How can a small binder hold a largely helical surface where exposed hydrophobic side chains lie among glutamines and charged groups? It has to cover the oily patches without stripping water from polar atoms that then find no partner. The target here is a Sel1 repeat family protein from Leeia, and the binder is an 83-residue minibinder.

Target sequence: MASSRLWNRYTLTALCILPVAALWGWQQLYVRGPSLSPAALSQQLQLAQAGDSKAMVALIQHYQLSVPGDPKQARYWMTQAADKGIAAWQYQLGNDLLREGQTASGCRYLTLAAAQGEEEARQLLAASPACAKPA

Starting binder: MKGLLKIALFGLITRLFAFNGEGEPEEYFDELYEKIKDDPEEYQRAMNRLRAKIESLPNPEHRKILEADLKQVQKAWFIENVA

Folding the sequences together gives this model.
């Protein structure tokens, strides 16, 4: 039995509205994630198409972090960065492909990253028997 | 007033070192923050390294916590460098 002094009509209304608004605000921040505005997205697309590595990172993160995300677009730009020769993206793409069962492609990207001195790629290749080719 | 990356990264590094039983997270954090704060290639290299380290942890609850921390670092870097 709650005390009537603690839970009068206006107190209960305020206690319900305030926590719901705070939860809604928290859900917007936590669940929705940051994203680029349409104008900023268009600008980053132009820069990334011209080869800007920072713009490629921005696009990958935008498509990974937004809700709903776009994993196909994130993969596209990750592949563009890896094909441009950026070792850190060759490693991440190779690792992701290996996990998805695309072993030949994954091992190829990991080999490229390791050849550029990416230590994590070298370690992953050593730990992955699927990437050791038969003699 | 760009403190989001600092706070998120420090939280991740401190908790990662605690779960690994390692001391001296502050020195590692200081060097890492200066390297990645405005360099997208070093940023991605660091994220790859941290993800690999998190995935090597044996406790799945620790991995889940640190994966959330890593996502916050990703969001903070995005906010400070892109948005």
């Amino acid at each position: 039995m709650a005390s009537s002094r603690l839970w009068n009509r206006y107190t209960l209304t305020a206690l319900c509205i305030l926590p719901v608004a705070a939860l809604w605000g928290w859900q917007q921040l936590y669940v929705r994630g940051p994203s680029l505005s349409p104008a900023a997205l268009s600008q980053q697309l132009q820069l990334a198409q011209a080869g800007d590595s920072k713009a490629m990172v921005a696009l990958i993160q935008h498509y990974q972090l937004s809700v709903p995300g776009d994993p196909k677009q994130a993969r596209y730009w990750m592949t563009q960065a890896a094909d441009k020769g950026i070792a850190a993206w060759q490693y991440q793409l190779g690792n992701d492909l290996l996990r998805e069962g695309q072993t030949a492609s994954g091992c190829r990207y990991l080999t490229l990253a390791a050849a550029q001195g990416e230590e994590e790629a070298r370690q992953l290749l050593a730990a992955s028997p699927a990437c050791a080719k038969p003699a | 007033m760009k403190g989001l990356l600092k706070i998120a990264l420090f939280g991740l590094i401190t908790r990662l070192f605690a779960f690994n039983g390692e001391g001296e997270p502050e020195e590692y954090f200081d060097e890492l923050y200066e390297k990645i704060k405005d360099d997208p290639e070093e940023y991605q290299r660091a994220m790859n390294r941290l993800r690999a380290k998190i995935e090597s942890l044996p406790n799945p609850e620790h991995r889940k916590i640190l994966e959330a921390d890593l996502k916050q670092v990703q969001k903070a870097w995005f906010i400070e460098n892109v948005a």

All structures and outcomes are computed predictions, with no experiment behind them. Each mutant is made from, and compared with, the best binder so far, called the reference.

## Position 81

What does N81G do to the binder, whose Asn81 makes a backbone hydrogen bond with target Lys54?

Result: It is predicted to be deleterious. Gly81 has no lasting contact, and binder Trp77 leaves target Val57. Glycine's flexibility may loosen the end of helix 4.

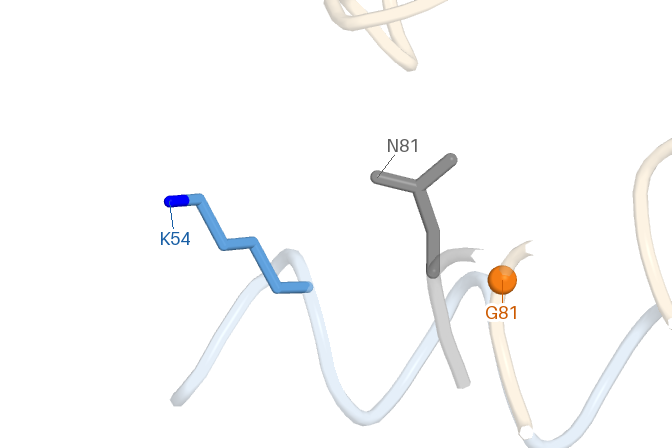
N81G near target Lys54, with the old side chain gray, the new orange and target residues blue. Dashes in these pictures mark polar contacts in a single prediction; the discussion ignores those that don't recur across predictions.

## Positions 55 and 72

Binder Glu55 forms a salt bridge with target Arg99, while Gln72 grazes target Tyr30. How does E55V+Q72L fare?

Result: The pair is predicted to be neutral. Val55 gives up the bridge, and Leu72 packs against target Trp26 and Gln27. The effects may cancel, or both may be small.

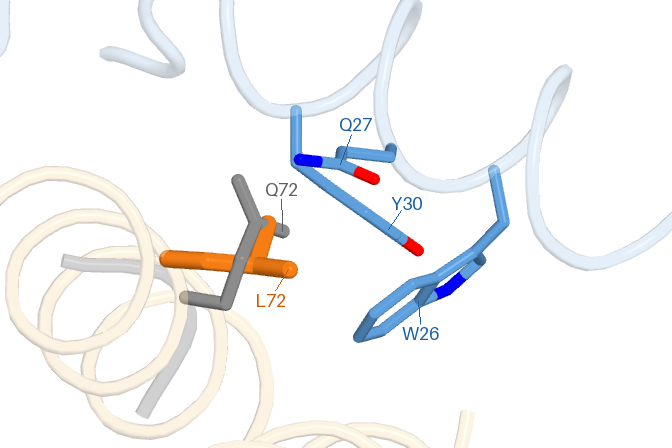
Q72L with target Trp26, Gln27 and Tyr30.

## Position 44

Binder Gln44, in helix 3, rests on target Ala88 and Trp89 and hydrogen-bonds to Gln92. What follows from Q44I?

Result: This is expected to help, and becomes the reference. Ile44 keeps both packing partners and adds target Val57, while binder Asn48 now bonds to Gln92. A nonpolar side chain probably suits this hydrophobic patch better than an amide.

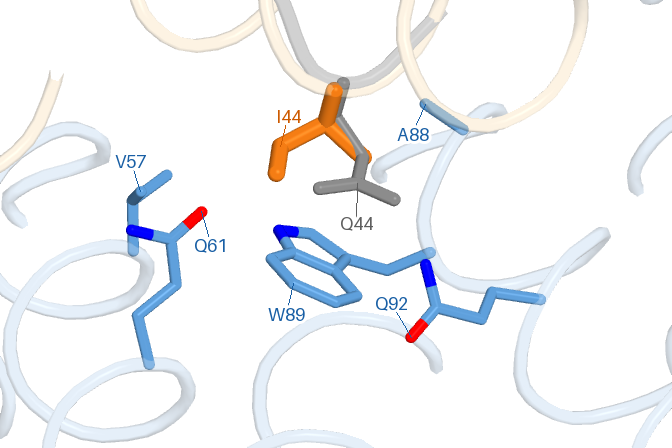
Q44I with target Val57, Gln61, Ala88, Trp89 and Gln92.

## Positions 48 and 74

Binder Asn48 lies on target Tyr91 and hydrogen-bonds to Gln92 and the Ala88 backbone; binder Gln74 skims target Gln61 and Leu65. What about N48F+Q74R?

Result: The mutant is predicted to be deleterious. Phe48 packs on target Tyr91, Gln92 and Asn95, and Arg74 bonds to target Gln61 and Gln64. Losing the asparagine's hydrogen bonds may outweigh these gains, though neither mutation is tested alone.

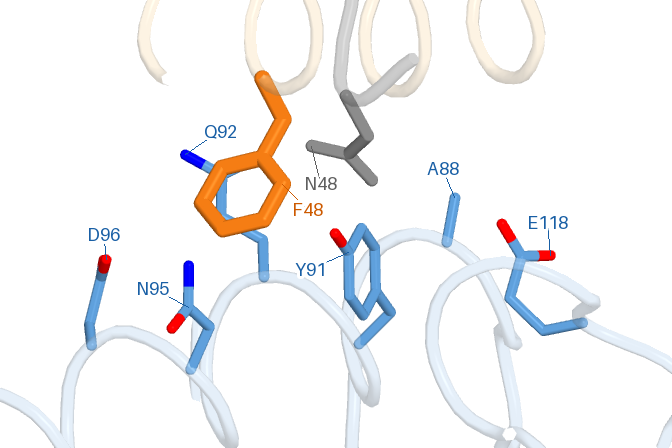
N48F with target Ala88, Tyr91, Gln92, Asn95, Asp96 and Glu118.

## Position 40

Binder Pro40 sits against target Ser53 and Lys54. How does P40L compare?

Result: It is expected to hurt, although Leu40 keeps both contacts and reaches target Val57. The contacts do not explain this; proline's rigid ring may help set the start of helix 3.

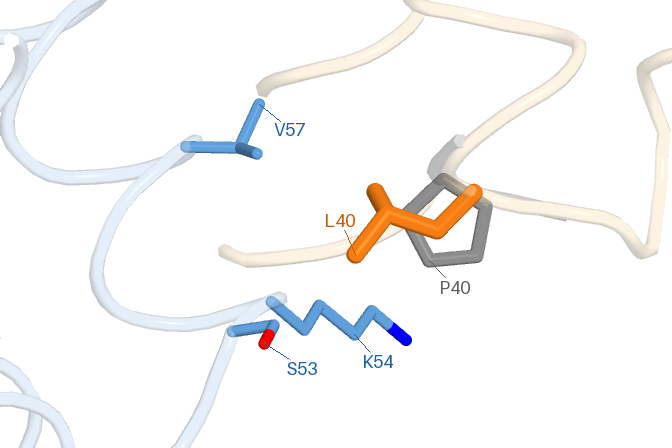
P40L near target Ser53, Lys54 and Val57, with the old binder overlaid on the new pose.

## Positions 44 and 52

Binder Ile44 covers target Val57, Ala88 and Trp89, and Ala52 brushes target Tyr91. What does I44Q+A52Q do?

Result: The combination is predicted to be deleterious. Gln52 reaches target Glu120, but Gln44 loses Val57, and binder Asn48 loses its bond to target Gln92. Undoing the earlier gain at 44 is the likely cause.

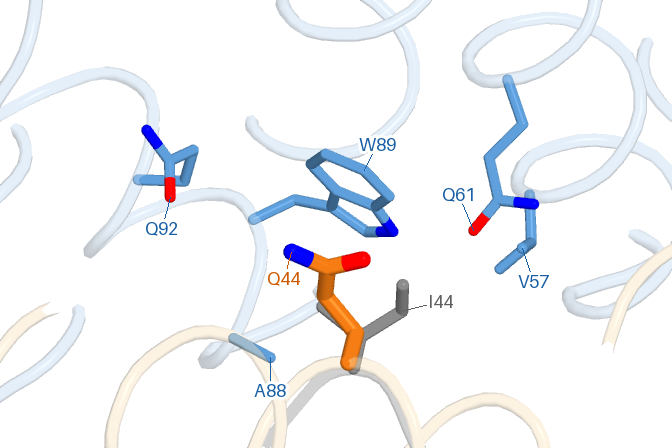
I44Q with target Val57, Gln61, Ala88, Trp89 and Gln92.

## Positions 74 and 82

In helix 4, binder Gln74 lightly touches target Gln61 and Leu65, and Val82 meets target Ala58. What comes of Q74E+V82W?

Result: The pair is predicted to be beneficial, and both mutations enter the reference. Glu74 remains peripheral, while Trp82 spans target Val57 and Ala58 and hydrogen-bonds to Gln61. An indole offers both a broad face and a donor, which plausibly suits this mixed surface, but its share is not isolated.

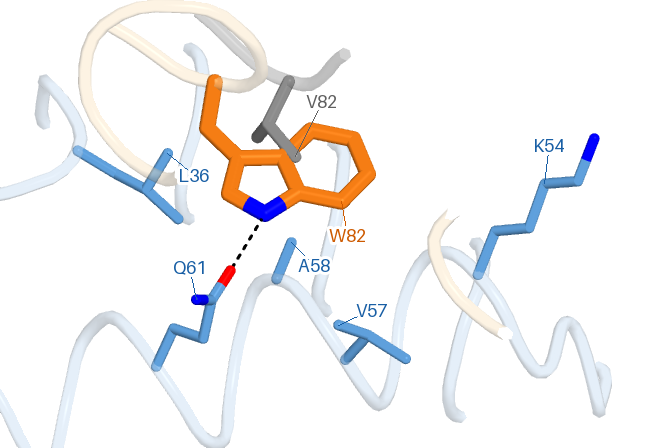
V82W with target Leu36, Lys54, Val57, Ala58 and Gln61.

## Position 72

Binder Gln72 now hydrogen-bonds to target Tyr30. What is the effect of Q72A?

Result: It is predicted to be neutral, so the reference stands. Ala72 packs on target Leu29 and Tyr30, and binder Asp69 takes over the hydrogen bond, perhaps making an even trade.

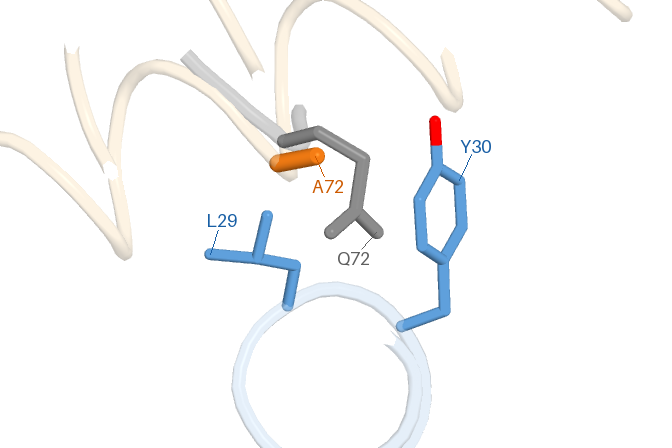
Q72A with target Leu29 and Tyr30.

## Position 44 again

How does I44K fare, where binder Ile44 contacts target Val57, Ala88 and Trp89?

Result: It is expected to hurt badly, and no reliable bound arrangement emerges. Burying a charge against this nonpolar patch is probably too costly.

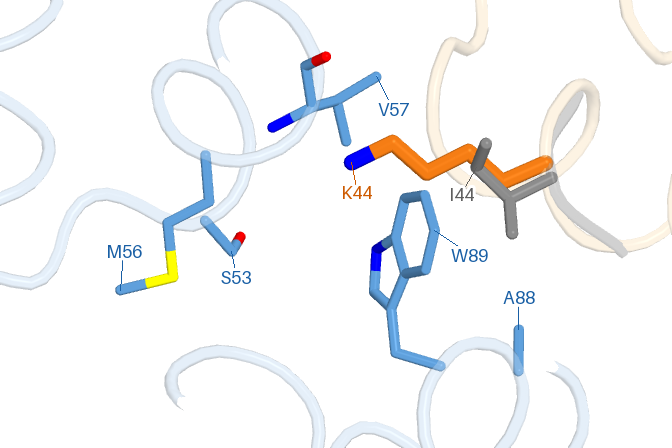
I44K overlaid on the reference pose, with target Ser53, Met56, Val57, Ala88 and Trp89.

## Position 55

What happens with E55P, given binder Glu55's salt bridge to target Arg99?

Result: The mutation is predicted to be neutral. Pro55 makes no stable contact. As with valine, the bridge seems dispensable, perhaps because water competes for both charges.

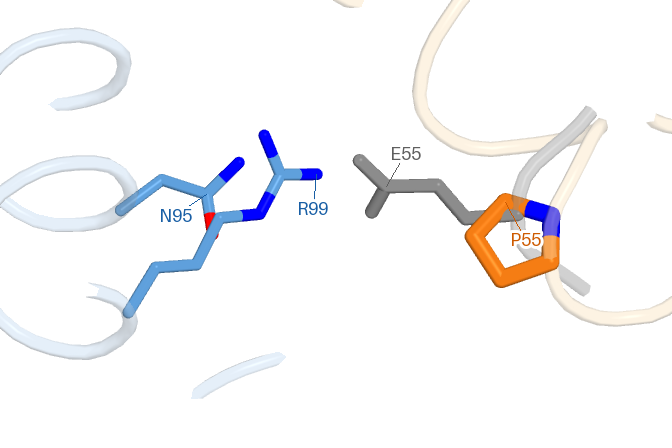
E55P with target Asn95 and Arg99.

## Position 77

Binder Trp77 leans on target Gln61. What does W77F change?

Result: It is predicted to be beneficial and joins the reference. Phe77 only grazes Gln61, while binder Tyr43 and the Glu74 backbone gain hydrogen bonds to it. The smaller ring may let its neighbours settle around that glutamine.

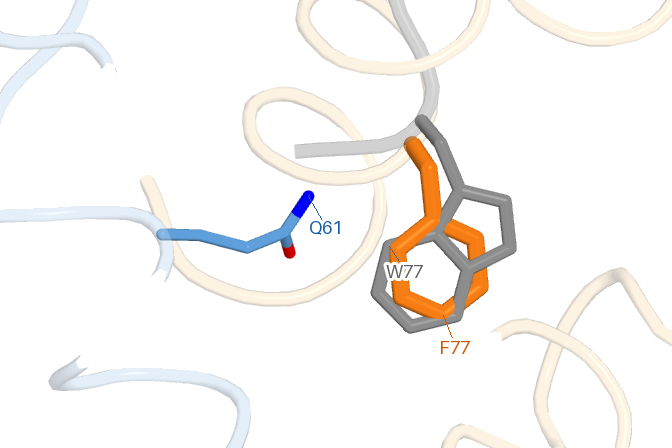
W77F beside target Gln61.

## Positions 43 and 72

Binder Tyr43 hydrogen-bonds to target Gln61, and Gln72 currently has no regular partner. What about Y43F+Q72A?

Result: Together they are expected to help, giving a new reference. Phe43 keeps just a light touch on Gln61. Ala72 packs on target Leu29 and Tyr30, joined by binder Leu4, Ala68 and Asp69. Q72A alone was neutral in an earlier background, so the gain may come from Phe43 or from the combination.

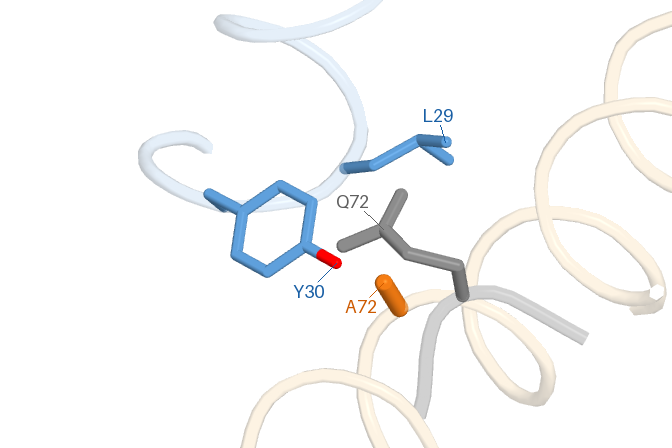
Q72A with target Leu29 and Tyr30.

## Position 51

Binder Arg51 makes glancing contact with target Gln92. How does R51F compare?

Result: The swap is predicted to be neutral. Phe51 merely skims target Asn95 and Arg99, suggesting that this position lies at the rim.

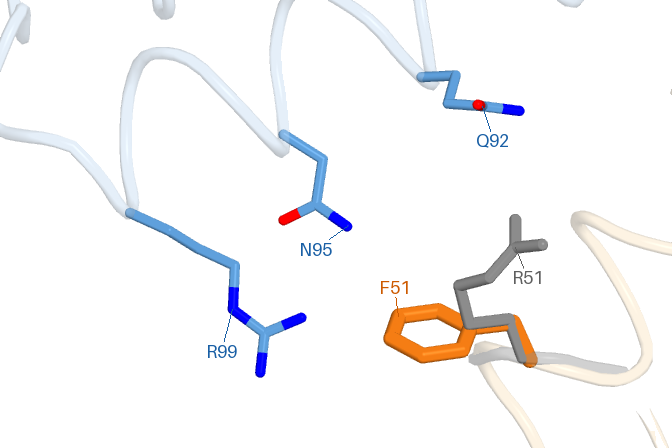
R51F with target Gln92, Asn95 and Arg99.

## Positions 72 and 82

Binder Ala72 rests on target Leu29 and Tyr30; Trp82 covers target Lys54, Val57 and Ala58 and bonds to Gln61. What follows from A72E+W82V?

Result: This is predicted to be strongly deleterious. Val82 retains only Ala58, Glu72 finds no partner, and binder Leu4, Ala68 and Asp69 also let go. Two patches weaken at once, so the blame cannot be divided.

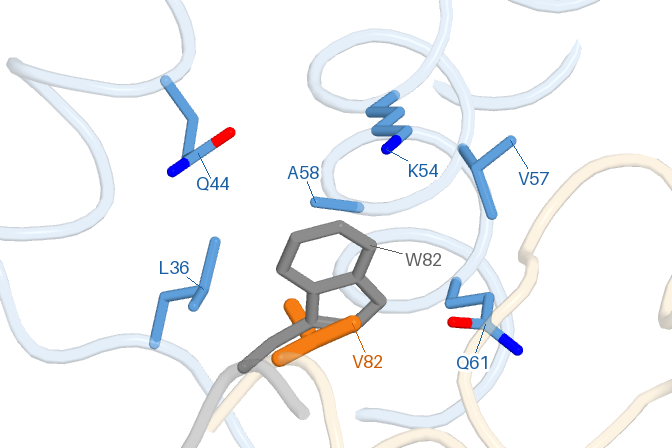
W82V with target Leu36, Gln44, Lys54, Val57, Ala58 and Gln61.

## Back to position 44

Binder Ile44 presently packs against target Val57 and Trp89. What does I44V do?

Result: Valine is predicted to be neutral, and isoleucine stays. Val44 touches both residues plus target Ala88. Branched, nonpolar character seems to matter more than one extra carbon.

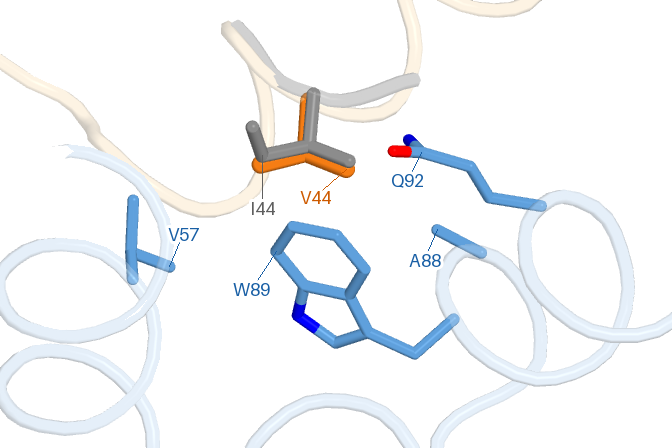
I44V with target Val57, Ala88, Trp89 and Gln92.

## Positions 4 and 40

Binder Leu4, in helix 1, meets target Leu29, and Pro40 meets target Lys54 and Val57. How does L4N+P40L fare?

Result: The pair is expected to hurt severely. Asn4 loses Leu29; Leu40 keeps its partners, but binder Glu41 drops its bond to target Ser53 and binder Trp82 leaves Val57. P40L was already unfavorable alone, and removing a hydrophobic contact may compound that.

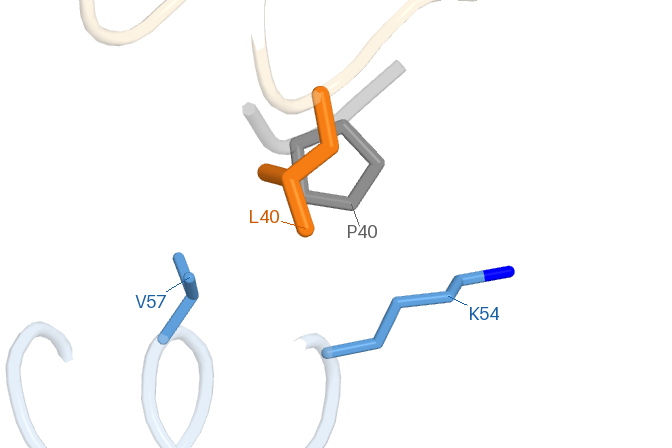
P40L with target Lys54 and Val57.

## Positions 45 and 48

Binder Arg45 pairs with target Glu118, while Asn48 bonds to target Ala88 and Gln92 and lies on Tyr91. What comes of R45H+N48Y?

Result: The mutant is predicted to be highly deleterious. His45 touches Ala88, and Tyr48 packs on Ala88, Tyr91 and Gln92, but the salt bridge and both hydrogen bonds vanish. Packing apparently cannot replace them all.

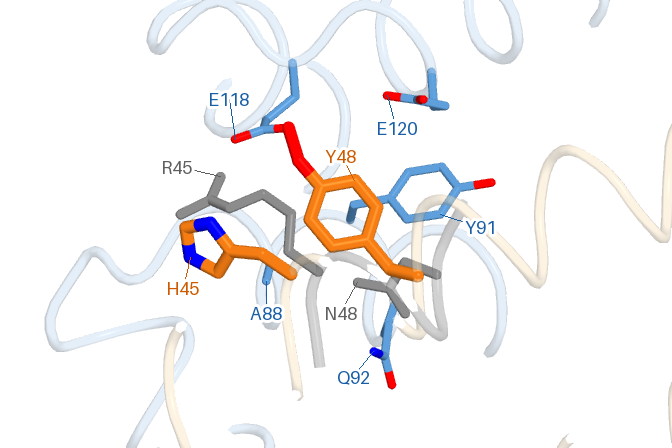
R45H+N48Y with target Ala88, Tyr91, Gln92, Glu118 and Glu120.

## Position 45

What is the effect of R45Y, where binder Arg45 bridges to target Glu118?

Result: It is predicted to be neutral. Tyr45 trades the bridge for packing on target Ala87 and Ala88. That bridge therefore looks replaceable, which casts suspicion on N48Y in the previous mutant without proving it responsible.

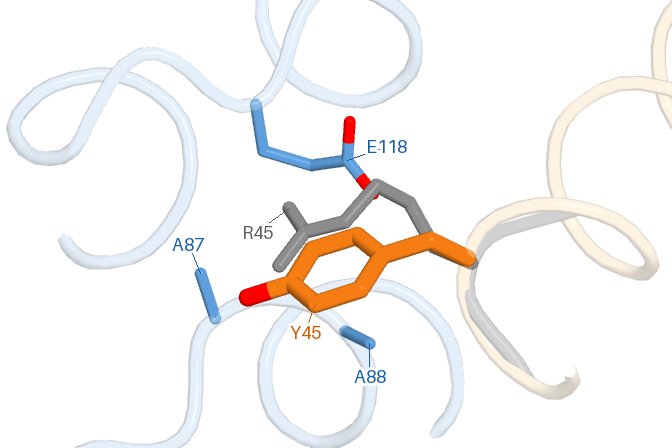
R45Y with target Ala87, Ala88 and Glu118.

## What the target asks of a binder

The best design carries Y43F+Q44I+Q72A+Q74E+W77F+V82W. Its interface is confidently modelled and predicted to be far better than the starting one.

Final binder: MKGLLKIALFGLITRLFAFNGEGEPEEYFDELYEKIKDDPEEFIRAMNRLRAKIESLPNPEHRKILEADLKAVEKAFFIENWA

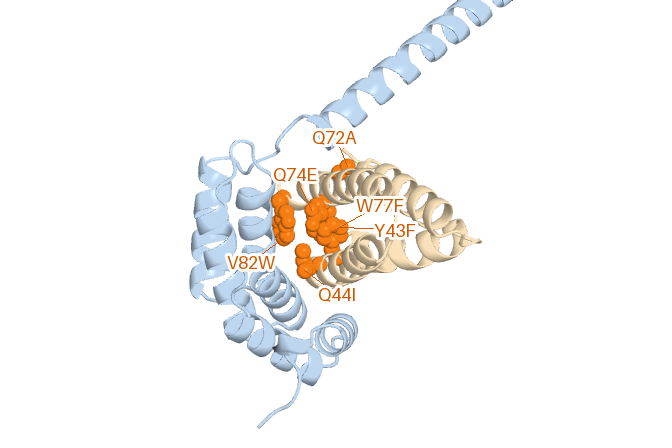
The final complex, with the target pale blue, the binder pale orange and side chains changed from the start as orange spheres.

On binder helix 3, the predictions favor isoleucine or valine at 44 against target Val57 and Trp89, proline at 40, and asparagine at 48 bonding to target Ala88 and Gln92.

On helix 4, they favor phenylalanine over tryptophan at 77. Trp82 across target Val57, Ala58 and Gln61 and Ala72 against target Leu29 and Tyr30 also fit, though each gains only alongside another mutation. Binder Phe78 and Lys75, never varied, make broad contact around target Pro34 and Leu65. Positions 45, 51 and 55 tolerate the uncharged replacements tried singly.

The predictions argue against lysine or glutamine at 44, leucine at 40 and glycine at 81. On evidence from paired mutations only, they also disfavor aromatic rings at 48, asparagine at 4, and glutamate at 72 combined with valine at 82.